# Tuning a minibinder against a DinB family protein

The target is a DinB family protein from Armatimonadota, possibly a single domain of it. The site is a largely helical surface with an adjoining loop.

Target sequence: MTDAEWDELLKELDAHRQHIEAWEPDAPKPDAARCVQSRHRTLAHLRACQETWLAACLAFAERPGASLKLLHPWRLFDQQSYALGSWDEHRRAFLTDRQRLLELLRTCDRTIGGKVNGNSYTIESLIAGRVAAHERHHLFDPR

Starting 65-residue minibinder: MVAFINPATPREFRREARAAARAGAGVIILTLPDPRAIRRHRRAIRRFLRRHPQVRIVLGLEERD

Predicted starting complex, target first:
């Protein structure tokens, strides 16, 4: 994509950050403090997705052409027991990692990349598909 | 900063993850040989994350032929 298209993609990621910063949970939680509500579960899922793809981008930036075998974000969700995490915990983690991601993306060579679970990516294609488009779907598409 | 660690045991994980955190790693890519190793390390990983809330761990598996 062009530099202008890339800049617009980064603006979109920042807009998603602002949306999540202002995001409020669904109706009050049941007695069990668990991640059972639709928005709460979605936020925890998006946190896990960003953790995965931030790690991949950092790995590609540090070791261009790296071939990574990473757990799928839902497996990361299960292994870290995100269903038991609080709304504020997930939101803070997402916002912190979004800041880290944007700092990287503003300075990185977006044409470098590598493989994740046998699929080839550049940083550009990974961010457009696995981050921006995926978040757009979860945050704004009707259910 | 990202750290790459490949510990053989939960004891080695604790040592290497703490060293990475002291060195300023915000993300640790933890590569283990197979899914059984992930299960063996699960409690050590959870304990570490509770104590280092700003560090993220992303699990991977070793590549094979």
């Amino acid at each position: 994509m062009t530099d202008a298209e890339w800049d617009e993609l980064l603006k979109e990621l920042d807009a998603h950050r602002q949306h999540i910063e202002a995001w409020e949970p669904d109706a009050p939680k049941p007695d069990a403090a668990r991640c059972v509500q639709s928005r709460h579960r979605t936020l925890a899922h998006l946190r896990a997705c960003q953790e995965t793809w931030l790690a991949a981008c950092l790995a590609f930036a540090e070791r261009p052409g790296a071939s990574l075998k990473l757990l799928h974000p839902w497996r990361l969700f299960d292994q870290q027991s995100y269903a038991l995490g609080s709304w504020d915990e997930h939101r803070r983690a997402f916002l912190t990692d979004r800041q880290r991601l944007l700092e990287l993306l503003r300075t990185c060579d977006r044409t470098i990349g590598g493989k994740v679970n046998g699929n080839s990516y550049t940083i550009e294609s990974l961010i457009a598909g696995r981050v921006a488009a995926h978040e757009r779907h979860h945050l704004f598409d009707p259910r | 900063m990202v750290a790459f660690i490949n510990p053989a045991t939960p004891r080695e994980f604790r040592r290497e993850a703490r060293a990475a955190a002291r060195a300023g790693a915000g993300v640790i890519i933890l590569t283990l040989p197979d899914p059984r190793a992930i299960r063996r390390h699960r409690r050590a990983i959870r304990r570490f994350l509770r104590r280092h809330p700003q560090v993220r761990i992303v699990l991977g598996l070793e590549e094979r032929d």

In the starting model, the binder's strands lay V2, F4, V27, I29 and V58 over a target patch that includes A55, L58 and A59. Binder L59 and L61 form backbone hydrogen bonds with target loop residues L71 and K69, respectively.

All structures and outcomes here are model predictions, not experimental results. Each step makes one replacement in the baseline, meaning the best design so far.

## 1. R56→E

The R56→E variant is predicted to bind the target less avidly than the baseline. On the binder's third strand, R56 forms salt bridges with target E51 and D97, though it also sits near the positive R47 and R100. With glutamate, the model finds no reliable binding arrangement, plausibly because the two target acids repel it. R56 stays.

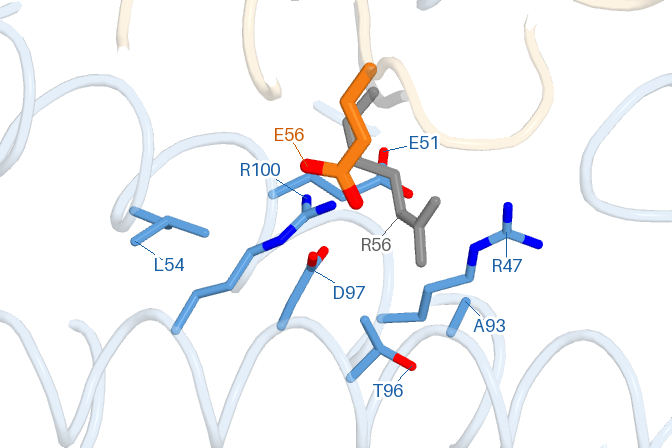
R56→E, with the old side chain in gray, the new one in orange, and target residues including R47, E51, D97 and R100 in blue. The close-ups each come from a single predicted structure, whose polar contacts are dashed; some don't hold up in repeat predictions, and the text doesn't count them.

## 2. I29→D

With I29→D, modelled binding deteriorates relative to the baseline. I29, on the binder's second strand, rests against target A55, and the aspartate variant cannot be placed with confidence. Burying a charge against alanine probably costs hydration and offers nothing in return. The replacement is dropped.

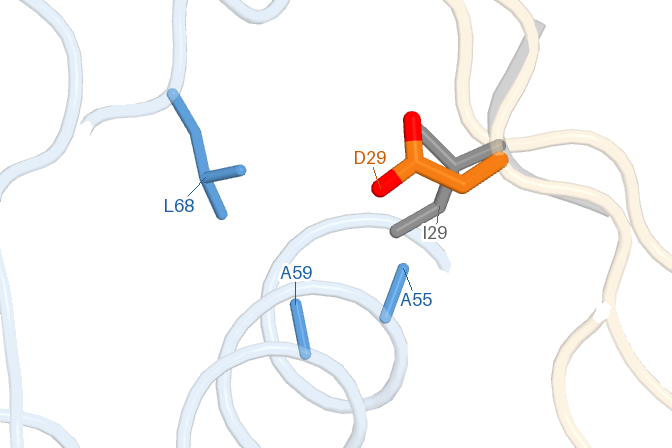
I29→D, laid onto the earlier design's pose, near target A55, A59 and L68.

## 3. E63→W

The E63→W variant is computed to bind less strongly than the baseline. Binder loop residue E63 hydrogen-bonds to target S67, while the tryptophan version yields no dependable complex. A bulky ring may suit this polar spot poorly, so E63 remains.

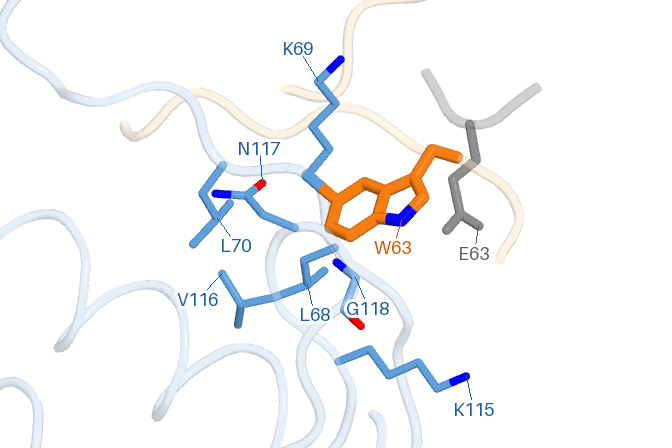
E63→W beside target L68, K69, L70 and the stretch from K115 to G118.

## 4. I29→G

In the presence of I29→G, predicted binding appears diminished. Glycine removes the side chain that covers target A55, and the binder's placement becomes uncertain. Together with the aspartate result, this suggests the position needs nonpolar bulk, for the contact or to support the strand. The baseline keeps I29.

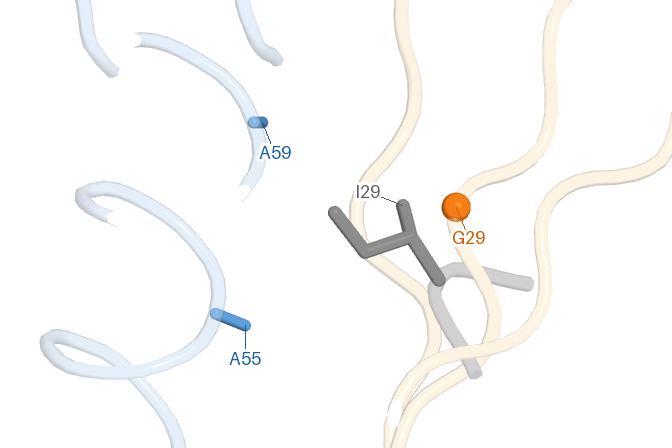
I29→G opposite target A55 and A59.

## 5. G26→Q

Relative to the baseline, G26→Q makes the predicted interaction neither appreciably stronger nor weaker. This binder loop position only grazes target R100, whether it holds glycine or glutamine. There seems to be room for a side chain, but glutamine finds no new partner and is not carried forward.

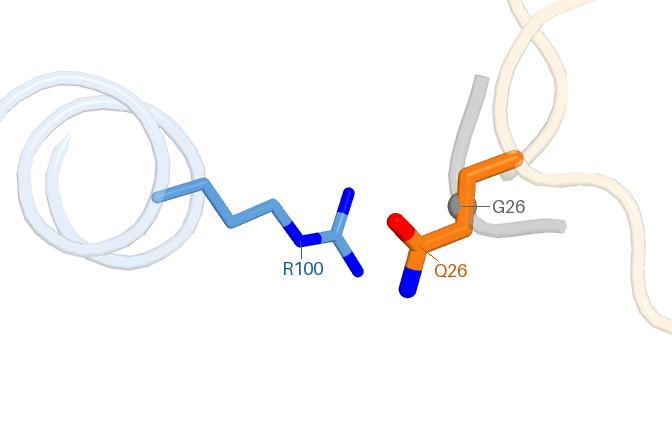
G26→Q next to target R100.

## 6. E63→M

Set against the baseline, the E63→M variant is expected to bind more weakly. Methionine cannot reproduce the binder glutamate's hydrogen bond to target S67, and no convincing complex emerges. Two differently shaped hydrophobic residues now fare poorly here, which hints that the loop prefers polarity or negative charge. E63 stays.

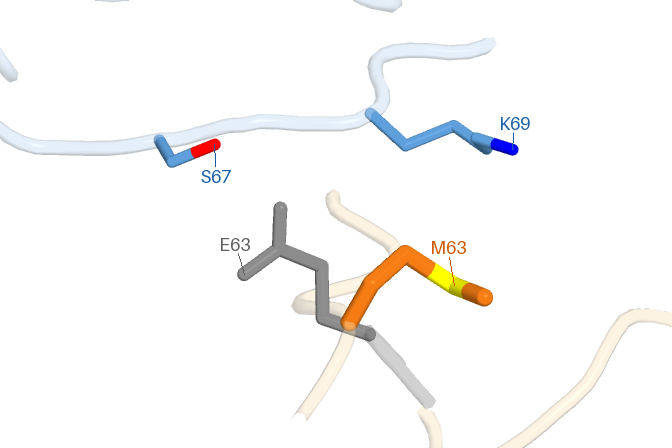
E63→M with target S67 and K69.

## 7. R56→L

The R56→L variant is predicted to bind about as well as the baseline. Leucine still leans on target E51 but gives up the salt bridges to E51 and D97. It also avoids placing a positive charge near target R47 and R100. Elsewhere, binder L61 and E63 lose their hydrogen bonds to target K69 and S67.

Relief from repulsion may offset these losses. The salt bridges look dispensable, so glutamate's trouble in step 1 more likely comes from its negative charge. The baseline retains R56.

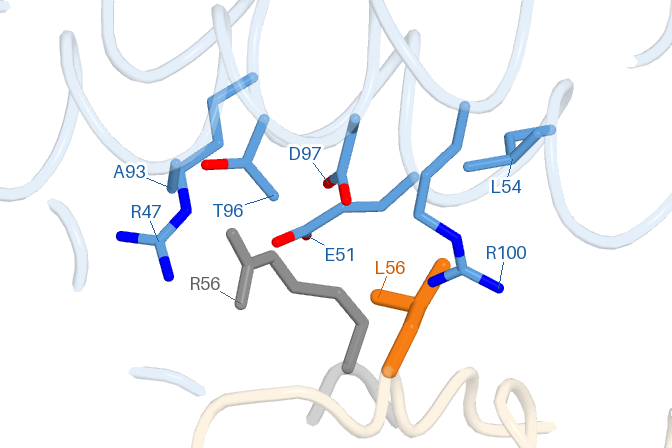
R56→L among target R47, E51, L54, D97 and R100.

## 8. I38→A

For I38→A, computed binding deteriorates against the baseline. I38 reaches from the binder's second helix to target L71, and trimming it leaves the model unsure where the binder sits. Alanine is probably too short to maintain that hydrophobic contact. I38 is kept.

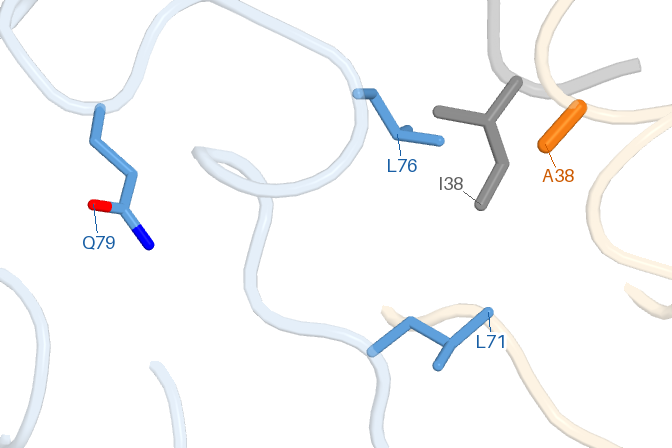
I38→A near target L71, L76 and Q79.

## 9. E62→P

The E62→P variant is predicted to bind far more strongly than the baseline. E62, in the loop after the binder's third strand, has no persistent target contact, and proline merely brushes target K69. Elsewhere, binder V27 gains contact with target L54, binder L59 trades target Q79 for L76, and binder E63 loses its hydrogen bond to target S67, so that bond is apparently not essential.

Proline restricts the backbone and may hold the neighbouring segment in a shape that suits the target loop. This variant becomes the baseline.

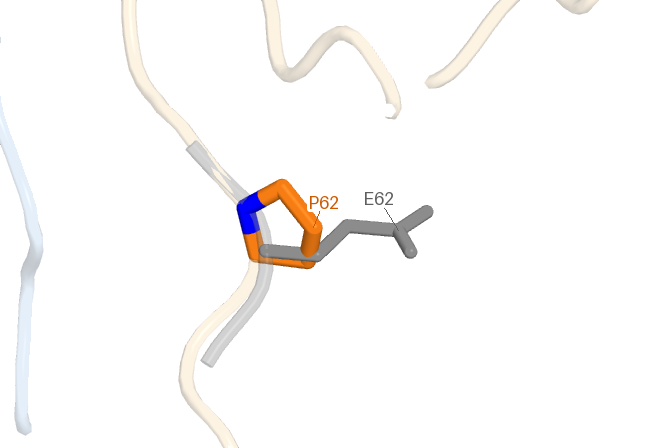
E62→P, with no target residue close enough to draw.

## 10. L61→Y

With L61→Y present, modelled binding appears greatly diminished. In the baseline, binder L61 pairs its backbone with target K69 and nestles against K69 and L71. Tyrosine gives no trustworthy bound structure, perhaps because its larger, rigid ring fits badly against the loop. L61 stays.

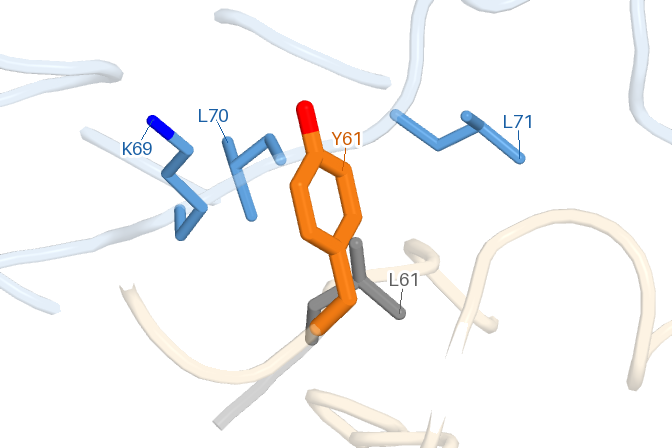
L61→Y alongside target K69, L70 and L71.

## 11. R18→E

Relative to the baseline, R18→E makes the predicted interaction stronger. The position lies on the binder's first helix, where neither residue touches the target consistently, so contacts do not explain the gain. An effect on overall charge or on the binder's own helix is possible. E18 joins P62 in the baseline.

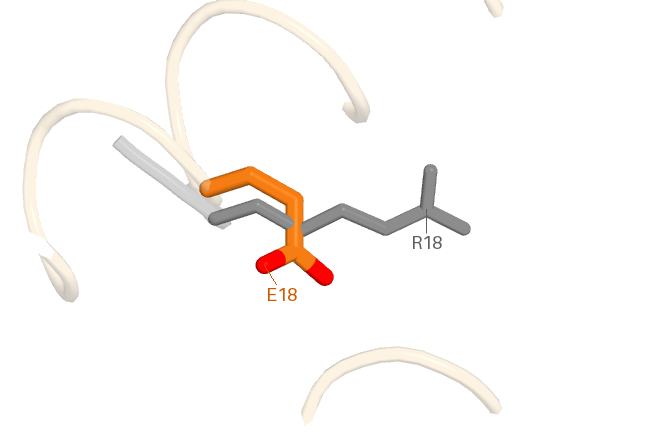
R18→E, with no target residue near enough to show.

## 12. P62→V

Comparing P62→V with the baseline, the variant is expected to bind much more weakly. Binder P62 hardly meets target K69, yet with valine the model cannot settle on a complex. Both glutamate and valine trail proline by a wide margin, supporting the idea that backbone shape matters here. P62 is retained.

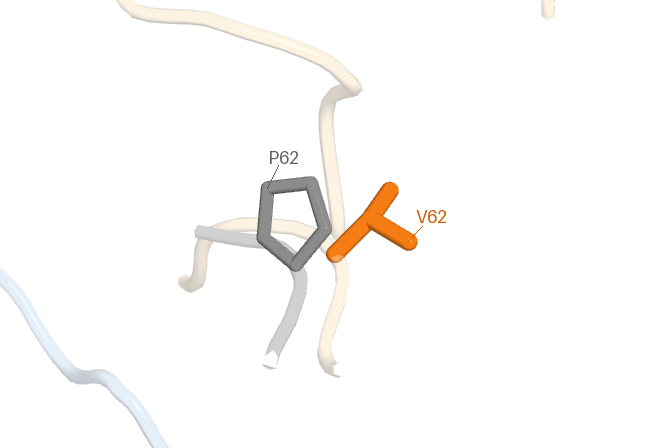
P62→V, with no target residue within drawing range.

## 13. L59→K

The L59→K variant is predicted to bind far less avidly than the baseline. L59, on the binder's third strand, makes a backbone hydrogen bond with target L71 and lies against L71 and L76. The lysine variant has no well-defined placement. Its backbone could in principle make the same bond, so the likely problem is a charge between two leucines. L59 stays.

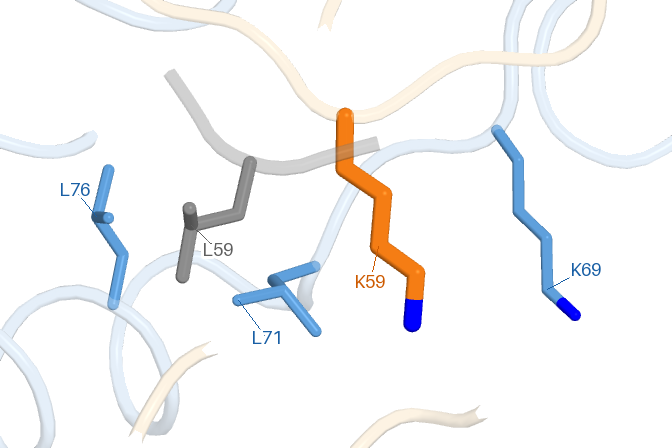
L59→K with target K69, L71 and L76.

## 14. L61→E

With L61→E, computed binding deteriorates sharply from the baseline. Glutamate preserves the backbone hydrogen bond and packing with target K69 but loses leucine's contact with target L71. Binder V27 and I29 also lose their contacts with target L54 and A55, respectively. Backbone pairing alone seems insufficient, and leucine's fit against L71 may help seat the whole sheet. The replacement is dropped.

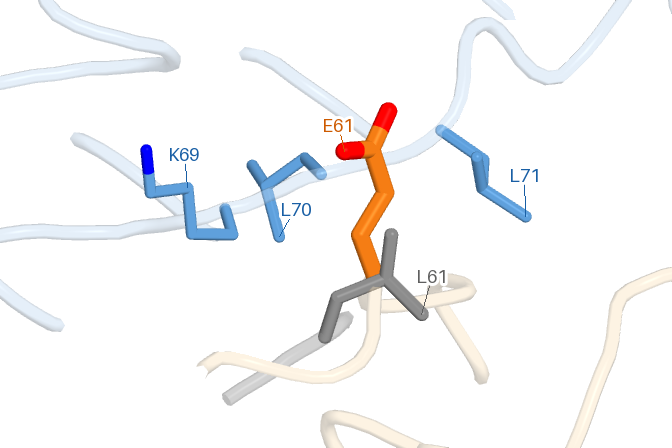
L61→E beside target K69, L70 and L71.

## 15. L59→E

The L59→E variant is modelled as binding much less strongly than the baseline. Where binder L59 fits against target L71 and L76, glutamate produces no credible complex. Charges of both signs are costly here, which points to a need for hydrophobic packing. L59 remains.

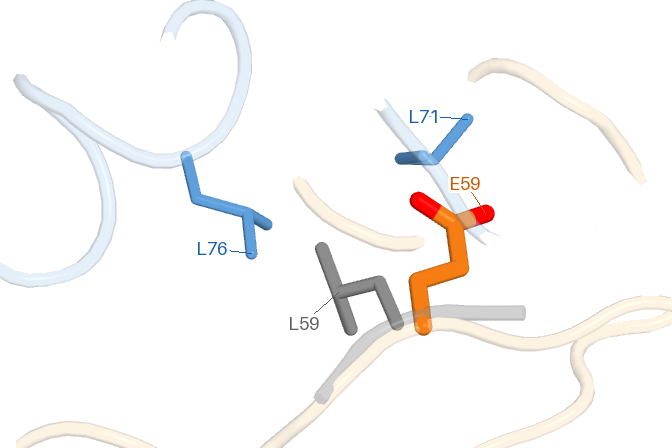
L59→E, laid onto the earlier design's pose, with target L71 and L76.

## 16. L61→Y

When L61→Y is made in the baseline that now carries E18, predicted binding appears severely diminished. Binder L61's contacts with target K69 and L71 again give way to an uncertain placement. The replacement at position 18 evidently does not rescue tyrosine, and L61 is kept.

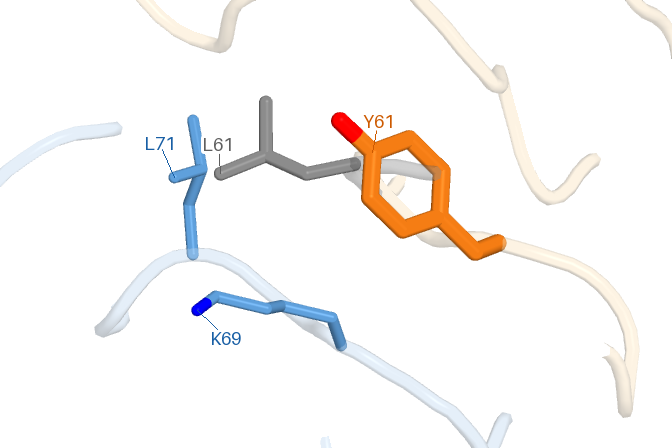
L61→Y, laid onto the earlier design's pose, with target K69 and L71.

## 17. P35→E

Relative to the baseline, P35→E makes the computed interaction far stronger. On the binder's second helix, proline simply rests against target R75, whereas glutamate forms a salt bridge with it. Along that helix, I38 picks up contact with target L71, and R42 gains hydrogen bonds to target S81 and the backbone of Q79. Binder L59 loses contact with target L76.

The charge pair probably helps anchor the helix, and removing proline may also let it settle differently. E35 is carried forward.

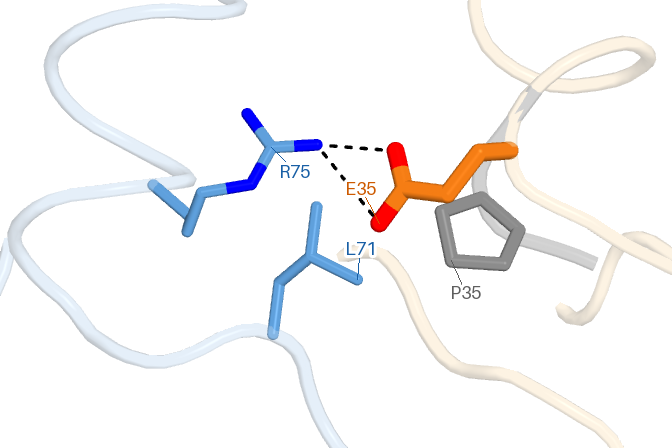
P35→E with target L71 and R75.

## What the predictions favor

The best design combines R18→E, P35→E and E62→P, and is predicted to bind far better than the starting one.

Its sequence: MVAFINPATPREFRREAEAAARAGAGVIILTLPDERAIRRHRRAIRRFLRRHPQVRIVLGLPERD

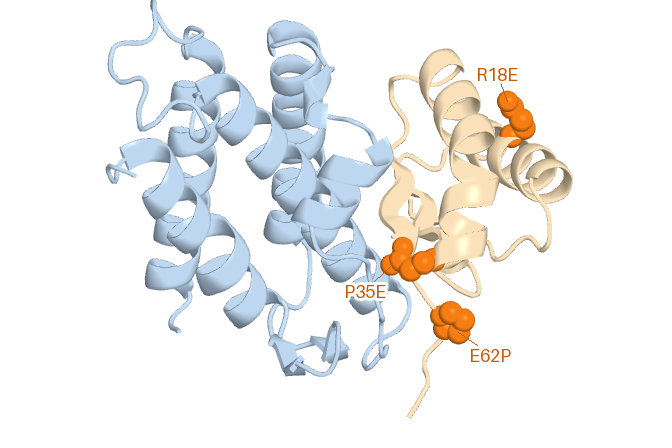
The whole final complex, with the target in pale blue, the binder in pale orange, and side chains that differ from the start as orange spheres.

The predictions favor a nonpolar sheet face over target L54, A55, L58 and A59. Binder V2, F4, V27, I29 and V58 supply it, although only I29 is tested, and it tolerates neither aspartate nor glycine.

At the target loop, they favor backbone pairing supported by aliphatic side chains: leucines at binder positions 59 and 61, plus I38, all gathered around target L71. Proline is preferred at binder position 62, probably for its shape. Charge at 59, tyrosine or glutamate at 61, and alanine at 38 are best avoided.

Around that core, the predictions favor binder E35 opposite target R75, with binder R42 and R46 hydrogen-bonding to target S81. Binder position 56 accepts arginine or leucine but disfavors glutamate near target E51 and D97, while position 63 prefers glutamate to tryptophan or methionine. Binder E18 also improves predicted binding, despite having no lasting contact with the target.